The target is the acyl carrier protein of Catenibacillus scindens.

Target sequence: MEFEKLKKIIADTLNTDGEAITMDTHLINDLGADSLDLLQISMAVEREFDIEIPEDQMDALCQVRGAVDYIRHIAGK

Starting nanobody, numbered sequentially along the chain: QVQLVESGGGLVQVGGSLRLSCVVSGSVSRILILGWYRQAPGKRREMVADIFGYSVTNYAGSVKGRFTISRDNAKKTSYLQMNNVKPEDTGVYYCRLLNRNDYWGQGTQVTVSS

Here is the predicted structure of the unmutated complex.
Amino acid sequence: MEFEKLKKIIADTLNTDGEAITMDTHLINDLGADSLDLLQISMAVEREFDIEIPEDQMDALCQVRGAVDYIRHIAGK
Amino acid sequence: QVQLVESGGGLVQVGGSLRLSCVVSGSVSRILILGWYRQAPGKRREMVADIFGYSVTNYAGSVKGRFTISRDNAKKTSYLQMNNVKPEDTGVYYCRLLNRNDYWGQGTQVTVSS
């Protein structure tokens, strides 16, 4: 569930086909995201899951698995 | 409220090194993007380097391998280490902090002399 929502956020933000996105996708290396893209994705994630991502956890968003793992840890309350 | 104060600019010889600092002061909950831009006379302001989160760095192609951006999270300070500088690196260097808001410093002049 978290993966599918994240996949849609990434695809919408980067204007790309979400079907190629996997748990092992890297937003920069595989999809070409820049820092502003990552900011937009982080804000969409916070809105979708009603969370605030701490500054020291933002790096985890660069990989889909890292983002999914973090979202599951926090939003699973 | 939030202020960005650049320092470390000045005159540097071609091939030399210079380190710029940007201190973030005031109440800021998160720093999502901390970066450096520059503007040469008659040109548009361009991105030089930035950091997303703590360690995700990006560089302009013209400075890759010569410049290094870093941040000291305890001091809320960004550094731009400029090595092997070239005449085209001359310009005003601006610190930028981006979260929900967009903040800029006043800039510091870097002049590369031959």

All structures and effects described here are computed from models of the binding interface, and none is measured.

The first step combines L32K in CDR1 with N58Q in CDR2. Binder Leu32 rests against target Leu39 and Met58, while binder Asn58 only grazes target Ser35. The predicted effect is positive, and this design becomes the running best. Lys32 keeps the leucine's contacts, reaches target Met43, hydrogen-bonds to Ser42 and forms a salt bridge with Glu46. Gln58 meets target Asp34 and bonds to the Ala33 backbone. Lysine's long carbon chain and charged tip plausibly suit a hydrophobic patch with an acidic rim, although either substitution could contribute.

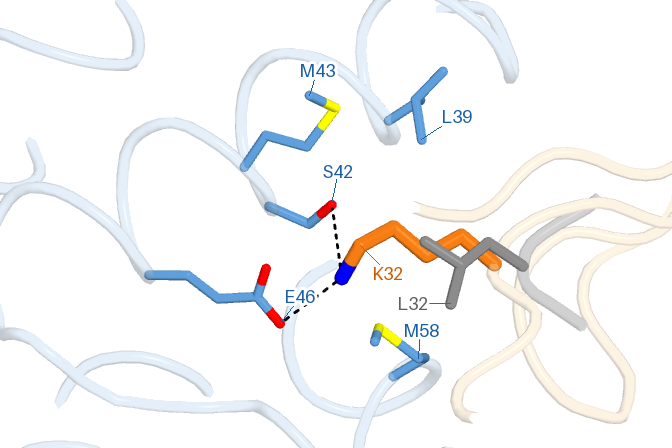
L32K with target Leu39, Ser42, Met43, Glu46 and Met58, showing the old side chain in gray, the new in orange and the target in blue. Only one of the repeated predictions is pictured each time, with dashes for its possible hydrogen bonds; the description keeps to bonds found in a majority of the models.

Step 2 introduces R30F, F52H and L98Q. Binder Arg30 (CDR1) forms a salt bridge with target Glu52, Phe52 (CDR2) lies against target Leu38 and Met58, and Leu98 (CDR3) touches target Leu39. By the model, this variant is far less likely to bind. It yields no reliable binding arrangement, so new contacts cannot be read. Placing polar groups against hydrophobic target residues is one possible cause.

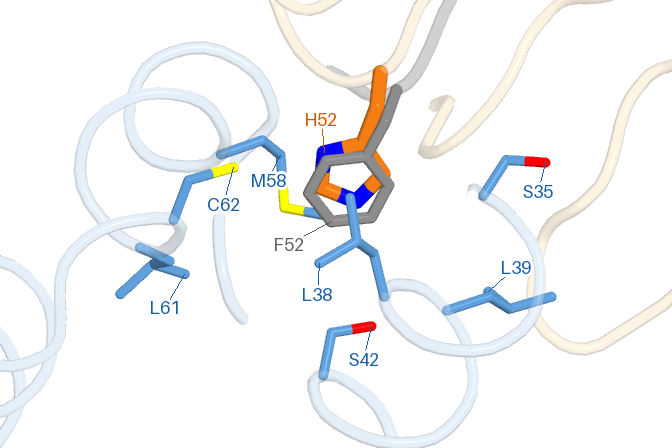
F52H with target Ser35, Leu38, Leu39, Ser42, Met58, Leu61 and Cys62.

Step 3 makes D50L, F52W and R100H. Binder Asp50 (CDR2) hydrogen-bonds to target Ser35, Phe52 covers target Leu38 and Met58, and Arg100 (CDR3) skims target Glu46 and Glu52. The predicted effect is negative. Trp52 spreads onto target Leu39, Ser42 and Leu61, but Leu50 cannot hydrogen-bond to Ser35, and His100 only brushes Met43. The lost bond or the tryptophan's bulk may outweigh the broader contact.

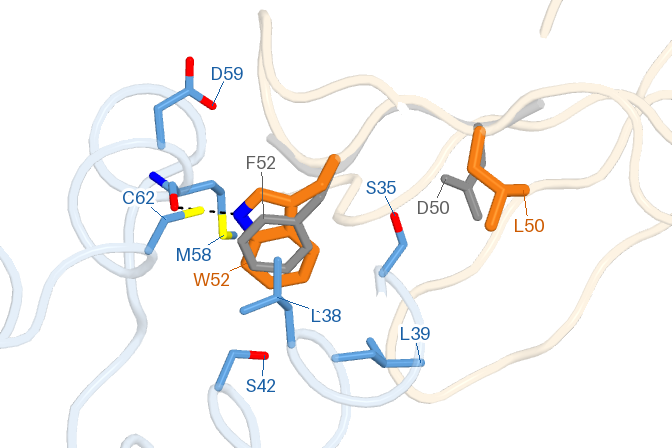
F52W and D50L with target Ser35, Leu38, Leu39, Ser42, Met58, Asp59 and Cys62.

In step 4, I31Y replaces a CDR1 isoleucine that leans on target Glu55 and bonds to it through the backbone. The model rates the variant less likely to bind. Tyr31 retains the backbone bond but loses the packing, and binder Lys32 parts from target Met43. The larger ring probably fits this part of the loop less well.

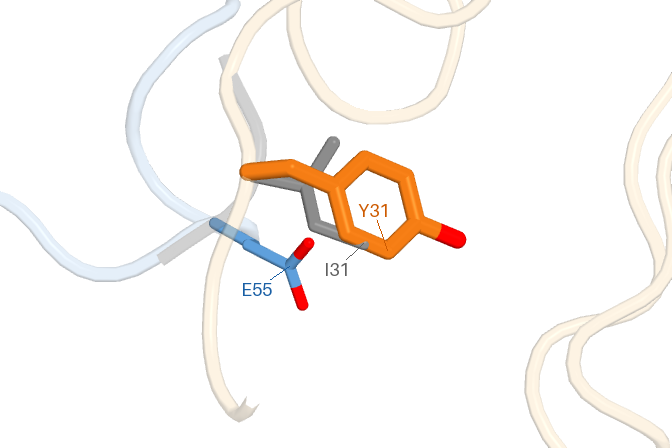
I31Y with target Glu55.

Step 5 is R30N, at the binder arginine that pairs with target Glu52 and makes a backbone bond to Glu55. The prediction is essentially unchanged, and the running best stays. Asn30 keeps the backbone bond and exchanges the salt bridge for a hydrogen bond, suggesting that a positive charge is dispensable here.

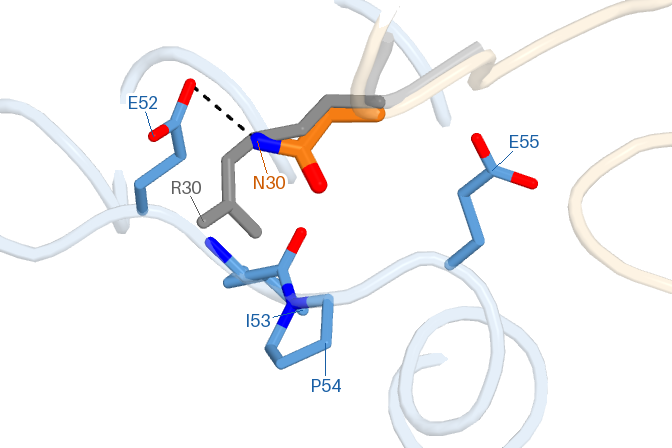
R30N with target Glu52, Ile53, Pro54 and Glu55.

Step 6 brings together R30G, K32F and L98V. Binder Arg30 engages target Glu52 and Glu55, Lys32 stretches from target Leu39 to Glu46, and Leu98 also touches Leu39. The resulting design is less likely to bind, by the model. Val98 still reaches Leu39, but Gly30 makes little contact, and Phe32 lies against target Glu55 while binder Ile31 moves into the patch the lysine occupied. This CDR1 rearrangement forfeits the Glu46 salt bridge and may explain the decline.

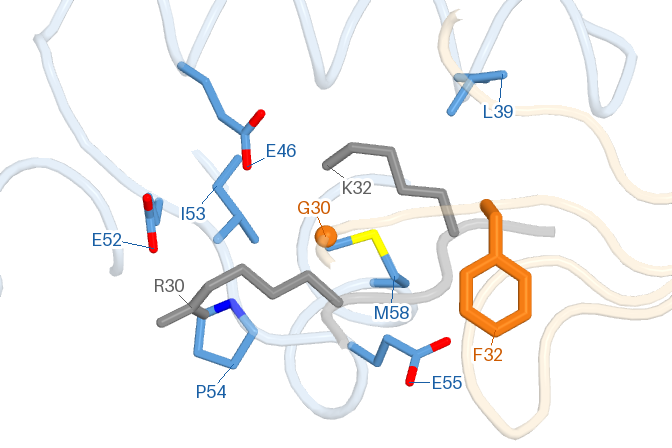
K32F and R30G with target Leu39, Glu46, Glu52, Ile53, Pro54, Glu55 and Met58.

Step 7 applies I31E, F52Y and Y54F. Binder Ile31 contacts target Glu55, Phe52 contacts target Leu38 and Met58, and Tyr54 (CDR2) lies along target Glu55 and Asp56 with a backbone bond to Asp59. The predicted effect is strongly negative. Both new rings preserve their predecessors' contacts, whereas Glu31 leaves Glu55 and settles near target Glu46. Repulsion between the glutamates is a likely cause, though it is not tested alone.

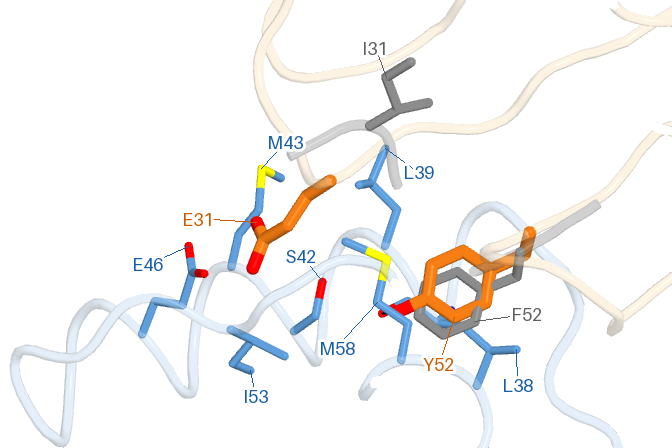
F52Y and I31E with target Leu38, Leu39, Ser42, Met43, Glu46, Ile53 and Met58.

In step 8, R100Y replaces the CDR3 arginine that has only marginal contact with target Glu46 and Glu52. The model finds this design more likely to bind, making it the running best. Tyr100 sets its ring against target Met43 and hydrogen-bonds to Glu46. Matching both the nonpolar surface and its acidic neighbor appears more useful than a loosely placed positive charge.

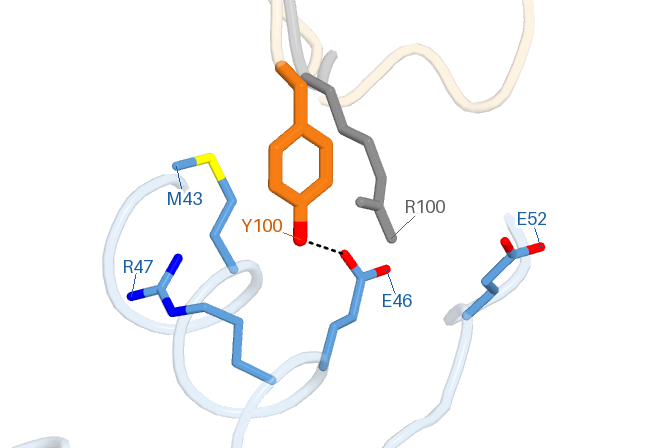
R100Y with target Met43, Glu46, Arg47 and Glu52.

Step 9 tests S55Y in CDR2, where the serine hydrogen-bonds to target Asp59 through both side chain and backbone. The predicted effect is neutral, and the substitution is not retained. Tyr55 rests against Asp59 without those bonds, so ring contact may compensate for their loss.

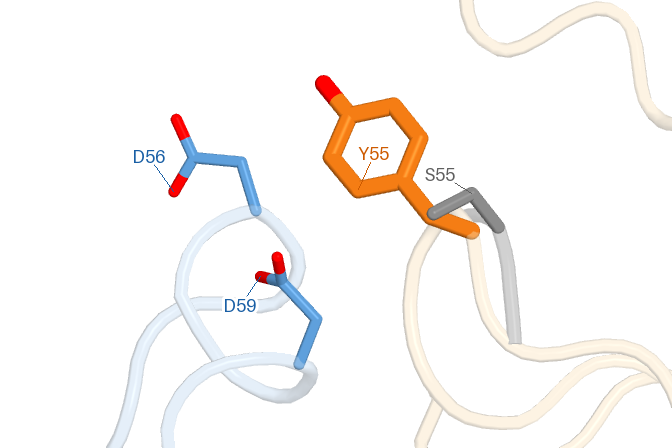
S55Y with target Asp56 and Asp59.

Step 10 pairs S55T with L98A. Binder Ser55 bonds to target Asp59, and Leu98 sits against target Leu39. Binding becomes less likely in the model. Thr55 reproduces the serine's bonds, but Ala98 scarcely reaches Leu39, which points to lost hydrophobic contact as the probable cost.

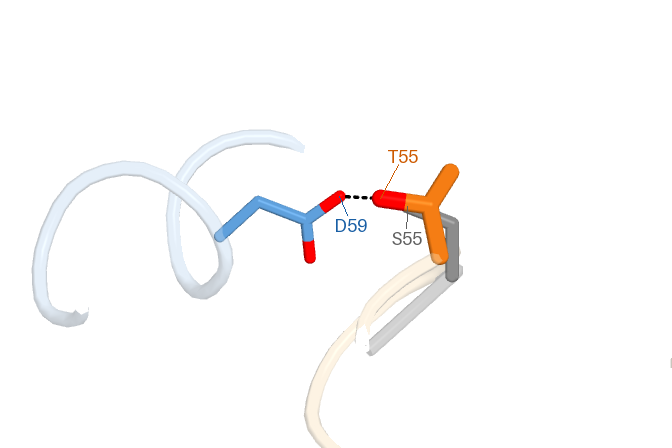
S55T with target Asp59.

Step 11, Y54L, changes the binder tyrosine that lies along target Glu55 and Asp56 and bonds to Asp59 through its backbone. The likelihood of binding is predicted to stay about level, leaving the running best in place. Leu54 maintains these contacts, so neither ring nor hydroxyl seems necessary.

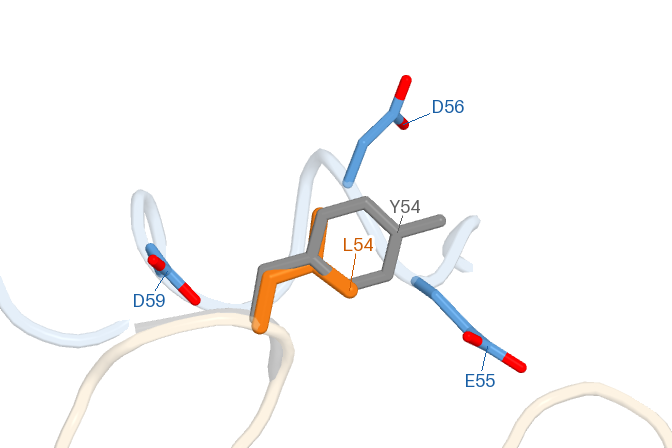
Y54L with target Glu55, Asp56 and Asp59.

Step 12 introduces R30D and D50E. Binder Arg30 pairs with target Glu52 and also bonds to Ile53 and Glu55, while Asp50 bonds to target Ser35. The variant is much less likely to bind, by the model. Glu50 keeps the Ser35 bond, but Asp30 puts a negative charge beside Glu52. Because the similarly sized, uncharged asparagine is tolerated in step 5, repulsion is the likeliest explanation.

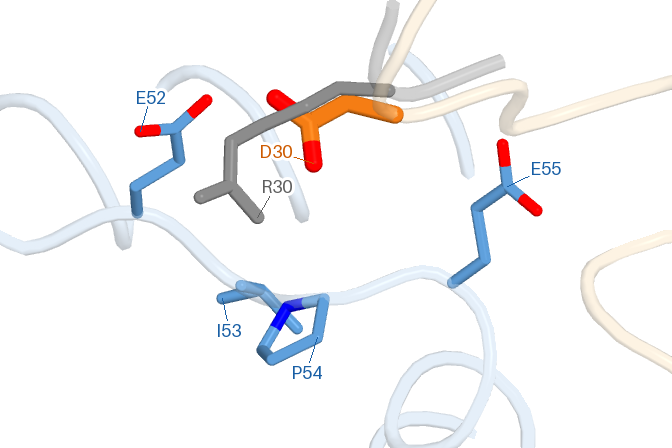
R30D with target Glu52, Ile53, Pro54 and Glu55.

In step 13, K32L and Q58N restore the starting residues. Binder Lys32 spans target Leu39, Ser42, Met43, Glu46 and Met58, and Gln58 meets target Ala33 and Asp34. The predicted effect is negative and large. Leu32 holds only Leu39 and Met58, and Asn58 falls short of the Ala33 backbone. The longer polar side chains appear to matter, although their contributions remain unseparated.

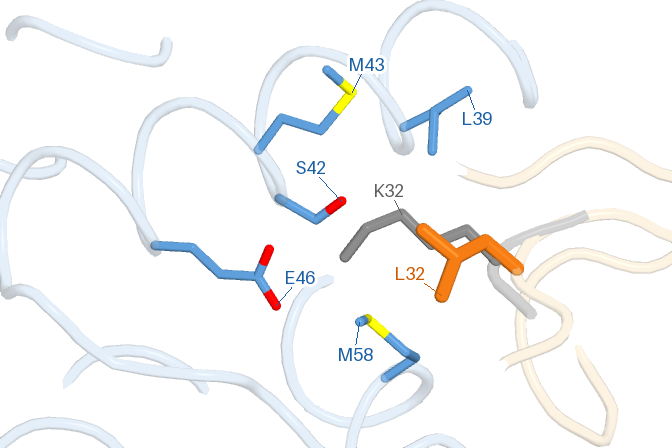
K32L with target Leu39, Ser42, Met43, Glu46 and Met58.

Step 14 makes T57K at a CDR2 position with no persistent target contact. The prediction hardly moves, and the running best is kept. Lys57 also finds no partner, suggesting that added positive charge achieves little out of reach of the target's acidic residues.

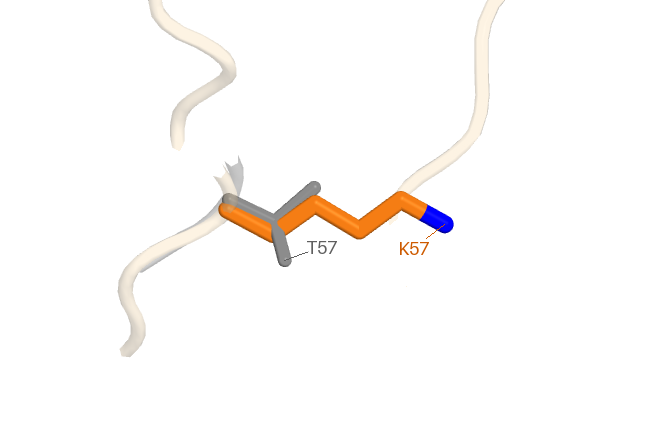
T57K, with no target residue near enough to be drawn.

Step 15 combines R30T, Y54L and S55Y. Binder Arg30 engages target Glu52, Ile53 and Glu55, Tyr54 contacts target Glu55, Asp56 and Asp59, and Ser55 bonds to Asp59. The predicted effect is positive, and all three substitutions enter the running best. Thr30 lies against Glu55, Leu54 gains a backbone-to-backbone hydrogen bond with Glu55, and Tyr55 covers Asp56 and Asp59. Y54L and S55Y are each neutral alone, so the gain may come from Thr30 or from the substitutions jointly improving the fit around target Glu55.

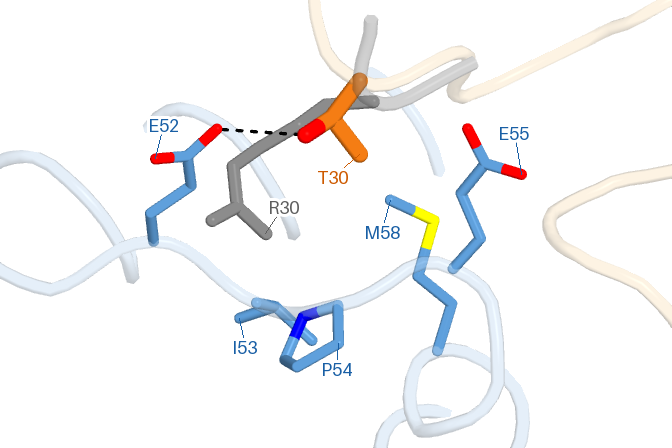
R30T with target Glu52, Ile53, Pro54, Glu55 and Met58.

Step 16 applies I33F, L98M and Y100M. Binder Ile33 (CDR1) touches target Ser35, Leu36 and Leu39, Leu98 touches Leu39, and Tyr100 engages target Met43 and Glu46. The model rates this variant far less likely to bind. The methionines preserve the nonpolar contacts, but Met100 lacks the hydrogen bond to Glu46, and Phe33 loses Leu39. Either loss could contribute.

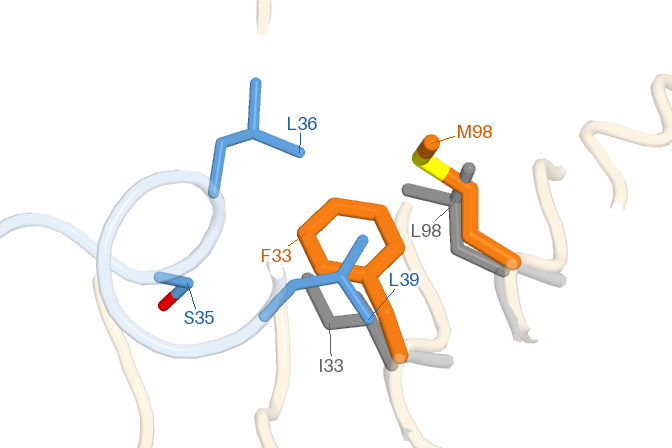
I33F and L98M with target Ser35, Leu36 and Leu39.

The best design overall is that of step 15, carrying R30T, L32K, Y54L, S55Y, N58Q and R100Y. Its interface is modelled with confidence, and it is predicted to be far more likely to bind than the starting nanobody.

Final sequence: QVQLVESGGGLVQVGGSLRLSCVVSGSVSTIKILGWYRQAPGKRREMVADIFGLYVTQYAGSVKGRFTISRDNAKKTSYLQMNNVKPEDTGVYYCRLLNYNDYWGQGTQVTVSS

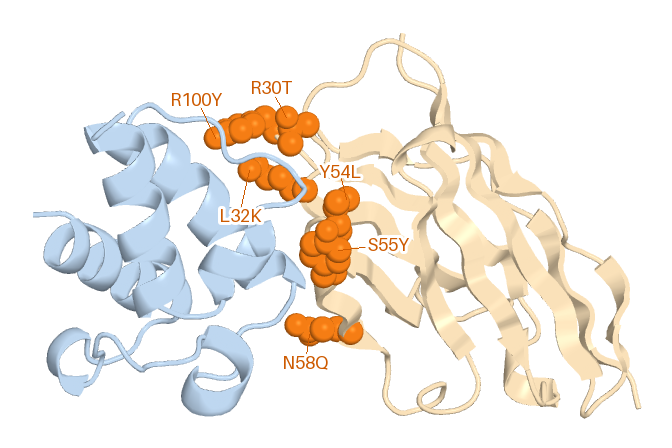
The final complex, with the target in pale blue, the binder in pale orange and side chains that differ from the start as orange spheres.

The predictions favor a binder that covers the target's hydrophobic helical surface and offers polar partners to its edges. Binder Ile33 and Leu98 supply aliphatic contact with target Leu39, while Phe52 lies over target Leu38, Met58 and Leu61. Around target Met43 and Glu46, the preferred side chains combine a nonpolar body with a polar tip, as binder Lys32 and Tyr100 do. At the other edge, binder Asp50 accepts a hydrogen bond from target Ser35, and Gln58 reaches target Asp34.

Along target Glu55, Asp56 and Asp59, the favored design uses backbone hydrogen bonds from binder Ile31 and Leu54, close contact from Thr30, Tyr55 and Val56, and a salt bridge from framework Arg71 to Glu55. Positive charge appears unnecessary at binder positions 30 and 57. The predictions argue against tyrosine at binder position 31 and, on evidence from combined substitutions, against acidic residues at 30 or 31, a very small or polar residue at 98, and replacements at 32 or 100 that give up the interaction with target Glu46.